User: The target is a bacterial helical backbone metal receptor.

Target sequence: KENLITPNPKLRACYLIWKDPYMTVGADTFIHDMLSHCGFENVFGNQLRYPVITVDDIRKANPSHLFLSSEPYPFSEKHIEALQKEFPITNIQFV

Starting nanobody, numbered sequentially: EVQLVESGGGLVQAGGSLRLSCVASGISIENLFLAWYRQPPGNERDWVATIVNEYTRYADSVKGRFTVSRDNAKNTLYLQMNSLEPEDTATYYCWDWDRRIWGQGTLVTVSS

Here is the predicted structure of the unmutated complex.
């Protein structure tokens, strides 16, 4: 009995485009396709368009990476710092 | 093919008003993530306003004077510009943030 393990599992990502409320990207967006081409699984890829999400929604989805857009919402270092407190082991970066 | 076409620009006196239009084709405007940018003569493009779902944001320089809205029946995004100032002189562009598509722009000139 053999279990083949893919040597290159996709990293799980959440891409934030807005705050107050937080919004992410769903499966029918260009950003979702770009995440897939870069080797990421979009943890909200089971939704469409631009879902409104909470910190609890992100926590339940448990992404390894959290990407913050620089436009149109002006995410800054204070936003990374606040999110890093909520997600201590998550890789949080600007894109 | 998705296209955005801006119109409604022109010459207007300071203090006046103007409404710009951005007509989308090849896609419904209803759930698009859209923005207005402007490029003053000889300068870089500056962000003006964004609409996504029912949420809007405005640059500080235009807040209270400009309003972005959609008309789904006409597949059109609007920018209502009130209390115009000479500093608002620019070519205004509609931008589809997700698809990275610009319109061709419409020139607004605000005279003193």
């Amino acid at each position: 009995k053999e279990n083949l393990i893919t040597p290159n599992p996709k990293l799980r990502a959440c891409y934030l485009i807005w705050k107050d409320p937080y919004m992410t990207v769903g499966a029918d967006t260009f950003i979702h396709d770009m995440l897939s081409h870069c080797g990421f699984e979009n943890v909200f890829g089971n939704q469409l368009r631009y879902p409104v999400i909470t910190v609890d929604d992100i926590r339940k989805a448990n992404p390894s990476h959290l990407f913050l857009s620089s436009e149109p919402y002006p995410f800054s270092e204070k936003h990374i710092e606040a999110l890093q407190k909520e997600f201590p082991i998550t890789n949080i970066q600007f894109v | 093919e998705v296209q955005l076409v801006e119109s409604g620009g022109g010459l207007v006196q300071a203090g006046g008003s103007l409404r710009l239009s951005c007509v989308a084709s090849g896609i419904s405007i209803e759930n698009l993530f859209l923005a207005w940018y402007r490029q003053p003569p000889g300068n870089e493009r500056d962000w003006v306003a964004t609409i996504v779902n029912e949420y809007t944001r405005y640059a500080d320089s235009v807040k209270g004077r400009f309003t972005v809205s959609r008309d789904n029946a006409k597949n059109t995004l609007y920018l209502q510009m009130n209390s115009l100032e000479p500093e608002d002189t620019a070519t205004y562009y509609c931008w589809d943030w997700d698809r990275r598509i610009w319109g061709q722009g419409t020139l607004v000139t605000v005279s003193s």

Model: Every structure and binding outcome here is a prediction, with no measured affinity behind it.

User: Does mutating the binder's Asp98 to Tyr reduce affinity?

Model: Yes, predicted affinity falls sharply. In CDR3, Asp98 touches the target's Thr29 and Phe30 and hydrogen-bonds to the backbone of Phe30 and Ile31. Tyrosine yields no reliable pose, perhaps because this spot suits a small carboxylate.

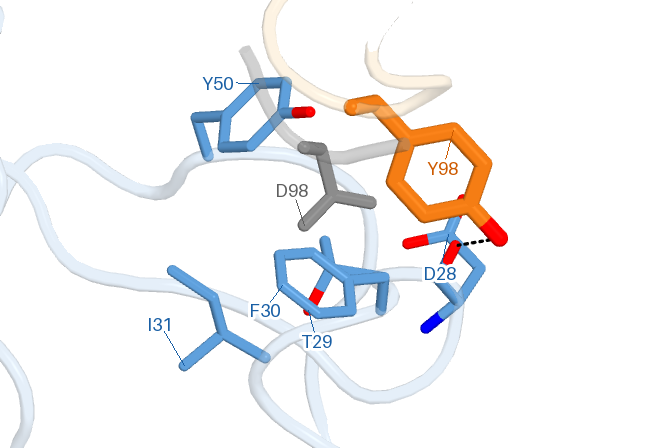
Asp98 to Tyr near the target's Thr29, Phe30 and Ile31, with the old side chain gray, the new orange and the target blue. The close-ups each come from a single predicted structure, whose polar contacts are dashed; the text goes by what most predictions agree on, which may be fewer bonds.

User: Do Asn31 to Ile and Asp98 to Met together weaken or strengthen the grip?

Model: They weaken the predicted grip. Asn31 in CDR1 normally rests against the target's Arg49. With both polar residues made hydrophobic, the placement becomes uncertain, and neither mutation can be blamed alone.

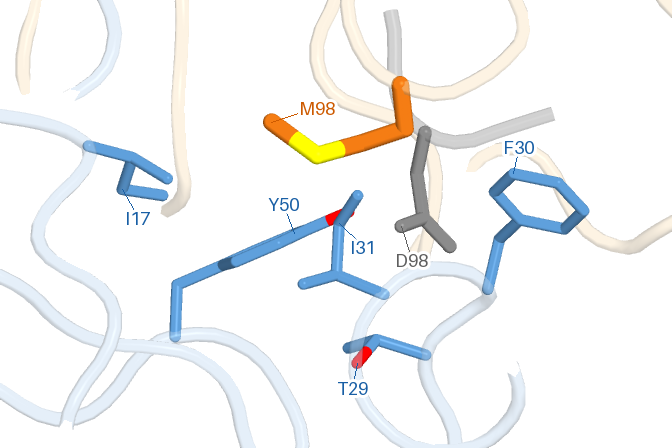
Asp98 to Met near the target's Thr29, Phe30 and Ile31.

User: Tell me plainly whether Trp97 to Phe helps or harms.

Model: Neither, as modelled. Trp97 in CDR3 reaches the target's Tyr15, Ile17, Ile31, Ser69, Glu71 and Pro72, whereas the smaller ring keeps only Pro72. New contacts may compensate: the binder's Trp47 meets Pro72, and Asp98 pairs with the target's Arg49. The starting design remains the reference.

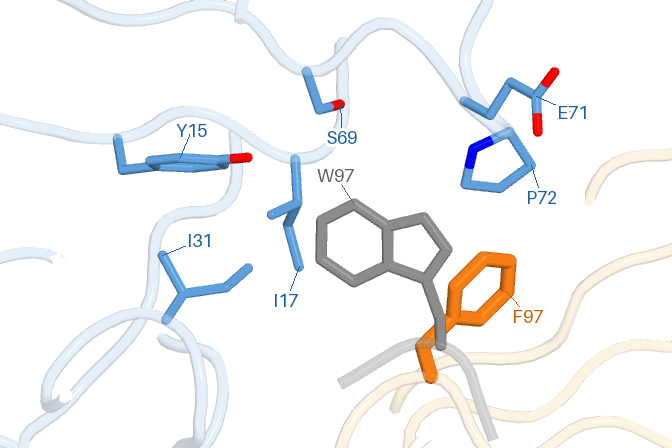
Trp97 to Phe among the target's Tyr15, Ile17 and Pro72.

User: Is Thr56 to Leu tolerated without loss of affinity?

Model: Yes, predicted affinity is about the same. Either side chain at this CDR2 position only grazes the target's Trp18, so the threonine stays.

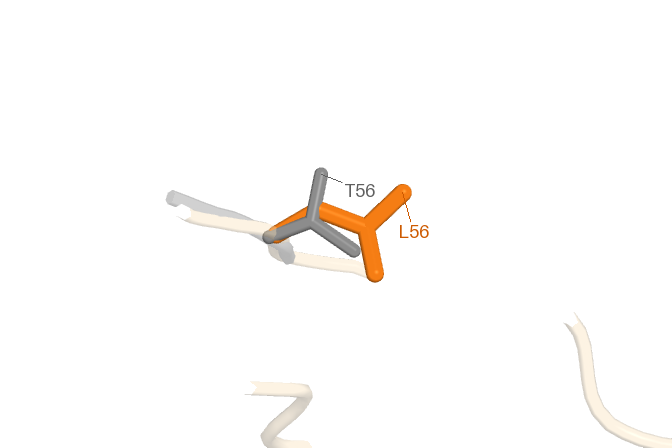
Thr56 to Leu, with no target residue close enough to draw.

User: Does Arg100 to His improve or worsen binding?

Model: Neither; it looks neutral in the prediction. This CDR3 position makes no lasting target contact with either residue, and the arginine is kept.

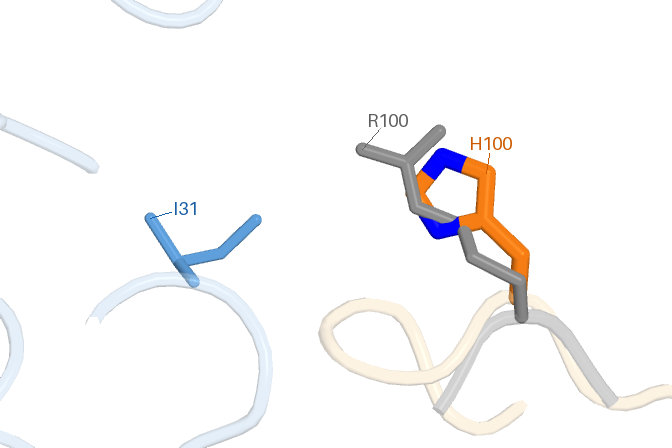
Arg100 to His near the target's Ile31.

User: What would you anticipate from Tyr55 to Val?

Model: A steep predicted decline. Tyr55 in CDR2 lies against the target's Trp18, Pro21 and Met23. Valine gives no dependable pose, probably because it is too short to cover that hydrophobic patch.

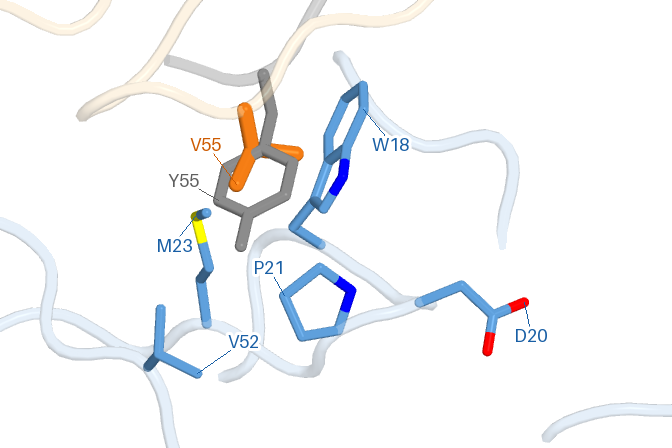
Tyr55 to Val beside the target's Trp18, Pro21 and Met23.

User: Does Tyr55 to Ile reduce affinity?

Model: Yes, the computed loss is again large, and the pose uncertain. Hydrophobicity alone seems insufficient here; the patch appears to favor a broad, flat ring.

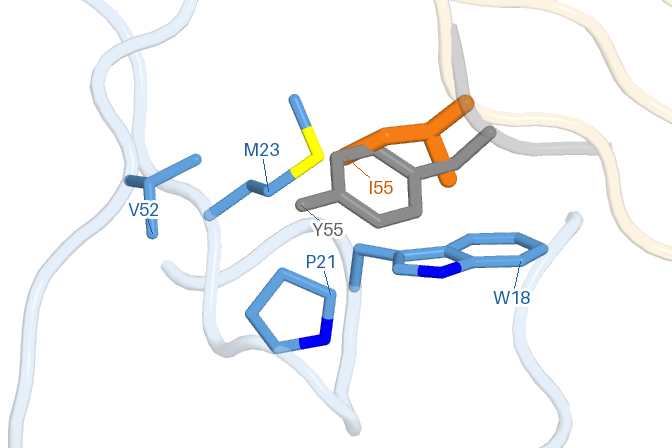
Tyr55 to Ile beside the target's Trp18, Pro21 and Met23.

User: Does Asn53 to Tyr weaken or strengthen the grip?

Model: It greatly strengthens the predicted grip. This CDR2 position keeps its hydrogen bond to the backbone of the target's Tyr50, and the ring now nestles against that residue and Met23, plausibly burying more hydrophobic surface. Elsewhere, Trp97 reaches the target's Val25 and Asp98 forms a salt bridge with its Arg49. This candidate becomes the reference.

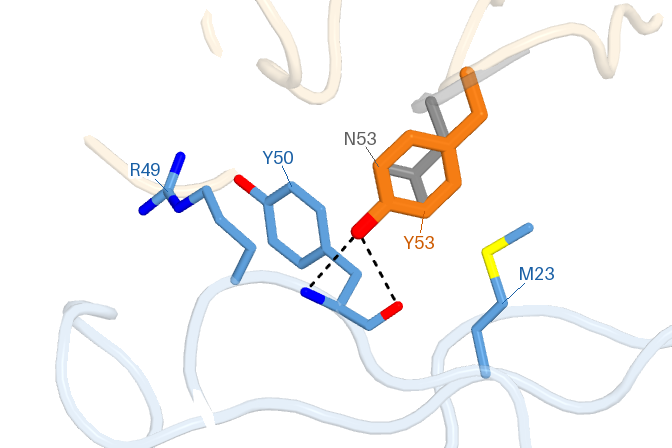
Asn53 to Tyr near the target's Met23, Arg49 and Tyr50.

User: Do Arg57 to His and Asp98 to Glu together help or harm?

Model: They harm predicted binding. In CDR2, histidine keeps arginine's contacts with the target's Trp18, Tyr73 and Pro74 but loses a hydrogen bond to its Pro72 backbone. Glutamate retains the Phe30 backbone bond and Arg49 salt bridge while shifting its packing from Phe30 to the target's Tyr50. Trp97 leaves Val25, and a new salt bridge from Arg100 to the target's Glu71 does not rescue the candidate. The mutations' separate effects are unclear.

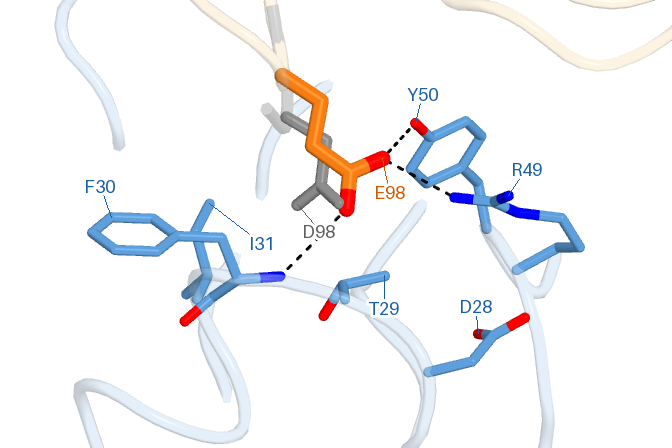
Asp98 to Glu near the target's Phe30, Arg49 and Tyr50.

User: Are Thr56 to Ser and Asp98 to Thr tolerated together?

Model: No, much predicted affinity is lost, along with any trustworthy pose. Position 56 is peripheral, so I suspect Thr98, which lacks the charge to pair with the target's Arg49, though this candidate cannot isolate it.

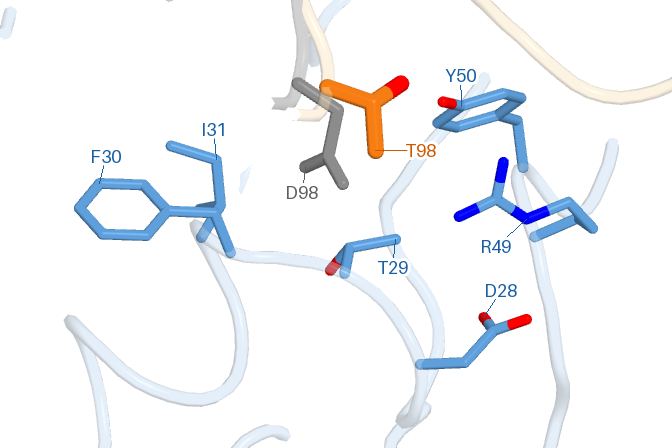
Asp98 to Thr, overlaid on the reference pose near the target's Phe30 and Arg49.

User: Do Tyr53 to Phe and Asp98 to Tyr improve or worsen binding?

Model: They worsen modelled binding greatly and leave the pose unresolved. Tyr98 alone did likewise in the starting design, so this says little about whether position 53 needs its hydroxyl.

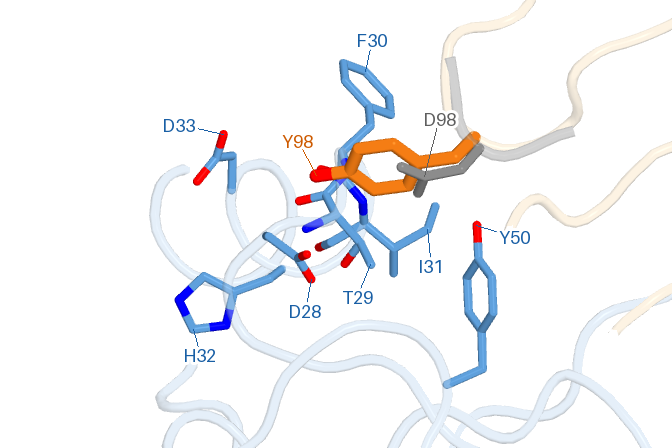
Asp98 to Tyr, overlaid on the reference pose near the target's Thr29, Phe30 and Ile31.

User: What would you expect from Arg57 to Ser?

Model: A predicted decline. Serine still touches the target's Trp18 but loses Tyr73, Pro74 and the Pro72 backbone bond. It seems too short to span this surface.

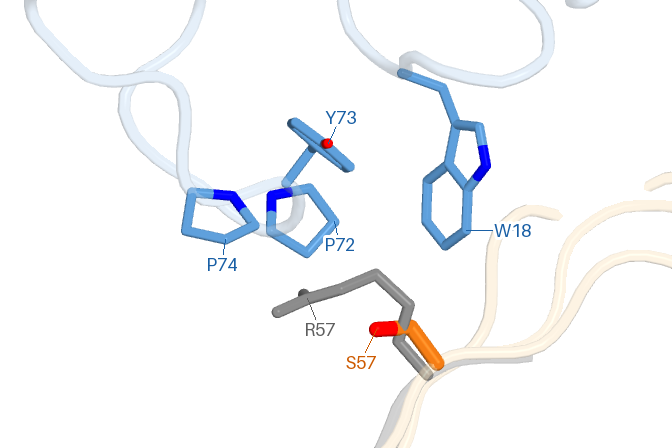
Arg57 to Ser near the target's Trp18, Pro72, Tyr73 and Pro74.

User: Do Phe33 to Tyr and Val52 to Ile reduce affinity?

Model: No, they raise predicted affinity. In CDR1, Tyr33 keeps phenylalanine's packing against the target's Ile17, Trp18, Tyr50 and Pro72, and adds hydrogen bonds to the backbone of Ile17 and Tyr73, as its hydroxyl would allow. In CDR2, the larger Ile52 extends from the target's Trp18 and Met23 to its Tyr50. The binder's Trp95 and Trp97 also gain packing. Either mutation could contribute, and both enter the reference.

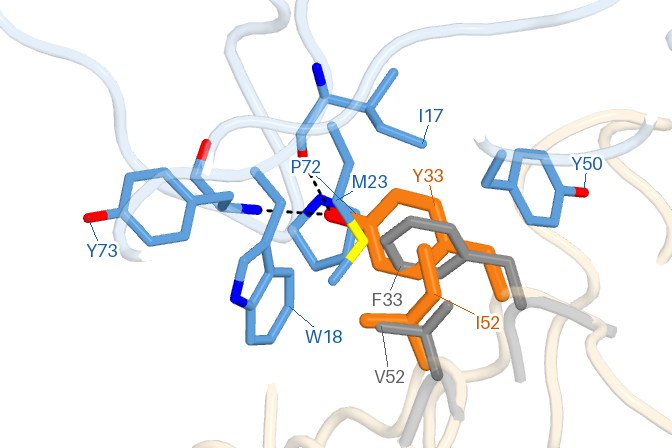
Phe33 to Tyr and Val52 to Ile among the target's Ile17, Trp18, Met23 and Tyr50.

User: Do Tyr53 to Ser and Tyr55 to Phe weaken or strengthen the grip?

Model: They weaken it severely in the prediction. Phe55 preserves the contacts with the target's Trp18, Pro21 and Met23, but Ser53 gives up the target's Tyr50 and only brushes Met23. The binder's Tyr33 also loses Ile17 and Trp18, despite gains elsewhere. Removing the ring at 53 is the likelier cause, though it is not isolated.

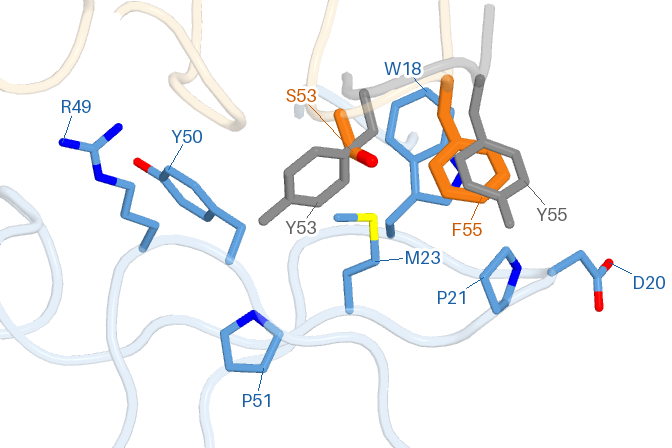
Tyr53 to Ser and Tyr55 to Phe near the target's Trp18, Met23 and Tyr50.

User: Does Thr50 to Pro help or harm?

Model: It helps predicted binding. Both residues at this CDR2 position touch the target's Trp18 and Pro72, so the local contacts do not explain the gain. Proline may reseat the binder slightly, as framework residues Tyr37 and Trp47 now meet Pro72. There are costs: Trp97 loses a backbone bond to the target's Glu71, the binder's Asp46 approaches that like charge, and Asp98 stops packing against Phe30. Pro50 joins the reference.

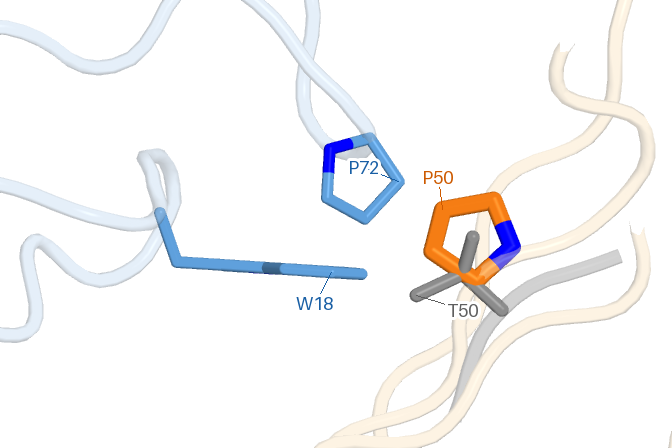
Thr50 to Pro beside the target's Trp18 and Pro72.

User: Are Glu30 to Ser and Arg57 to Lys tolerated together?

Model: Yes, with predicted affinity essentially unchanged. Position 30 in CDR1 stays clear of the target, while lysine, also long and positive, covers its Trp18, Tyr73 and Pro74 as arginine does. The reference stands.

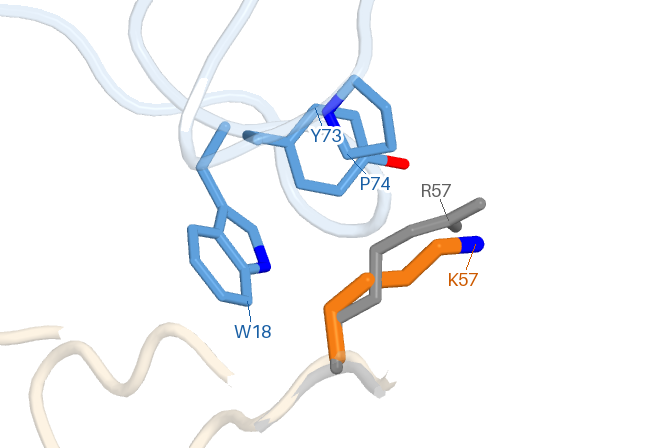
Arg57 to Lys near the target's Trp18, Tyr73 and Pro74.

User: Which design comes out best, and what does this target want?

Model: The best carries Phe33 to Tyr, Thr50 to Pro, Val52 to Ile and Asn53 to Tyr. It is predicted to bind far better than the start, with a confidently modelled interface.

Final sequence: EVQLVESGGGLVQAGGSLRLSCVASGISIENLYLAWYRQPPGNERDWVAPIIYEYTRYADSVKGRFTVSRDNAKNTLYLQMNSLEPEDTATYYCWDWDRRIWGQGTLVTVSS

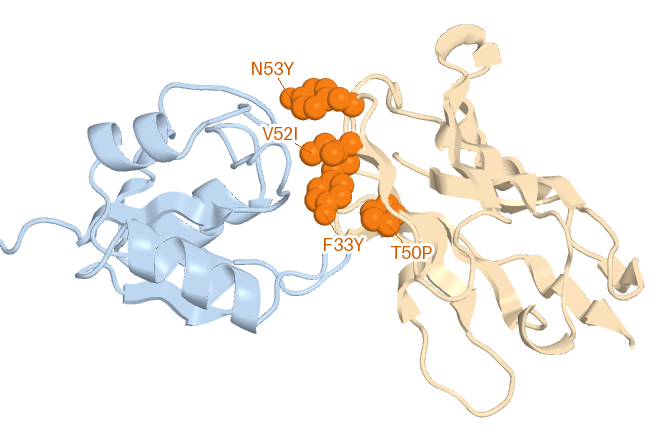
The final complex, with the target pale blue, the binder pale orange and the mutated side chains as orange spheres.

The predictions favor covering the target's hydrophobic loop surface around Trp18, Met23 and Tyr50 with aromatic rings at binder positions 53 and 55. Alongside them, they favor the pairing of Tyr33, which also bonds to the target's backbone, with Ile52. The target's Pro72 is met by the binder's Pro50, nearby framework aromatics and Trp97, where phenylalanine is tolerated in the starting design.

Position 57 appears to need a long, positive side chain lying across the target's Trp18, Tyr73 and Pro74. Position 98 is best left as aspartate, bonded to the target's Phe30 backbone, since every candidate replacing it fares worse. The substitutions tried at binder positions 30, 56 and 100 seem to matter little. The predictions argue against branched aliphatic residues at 55, serine at 57 and probably at 53, and uncharged or bulky replacements at 98.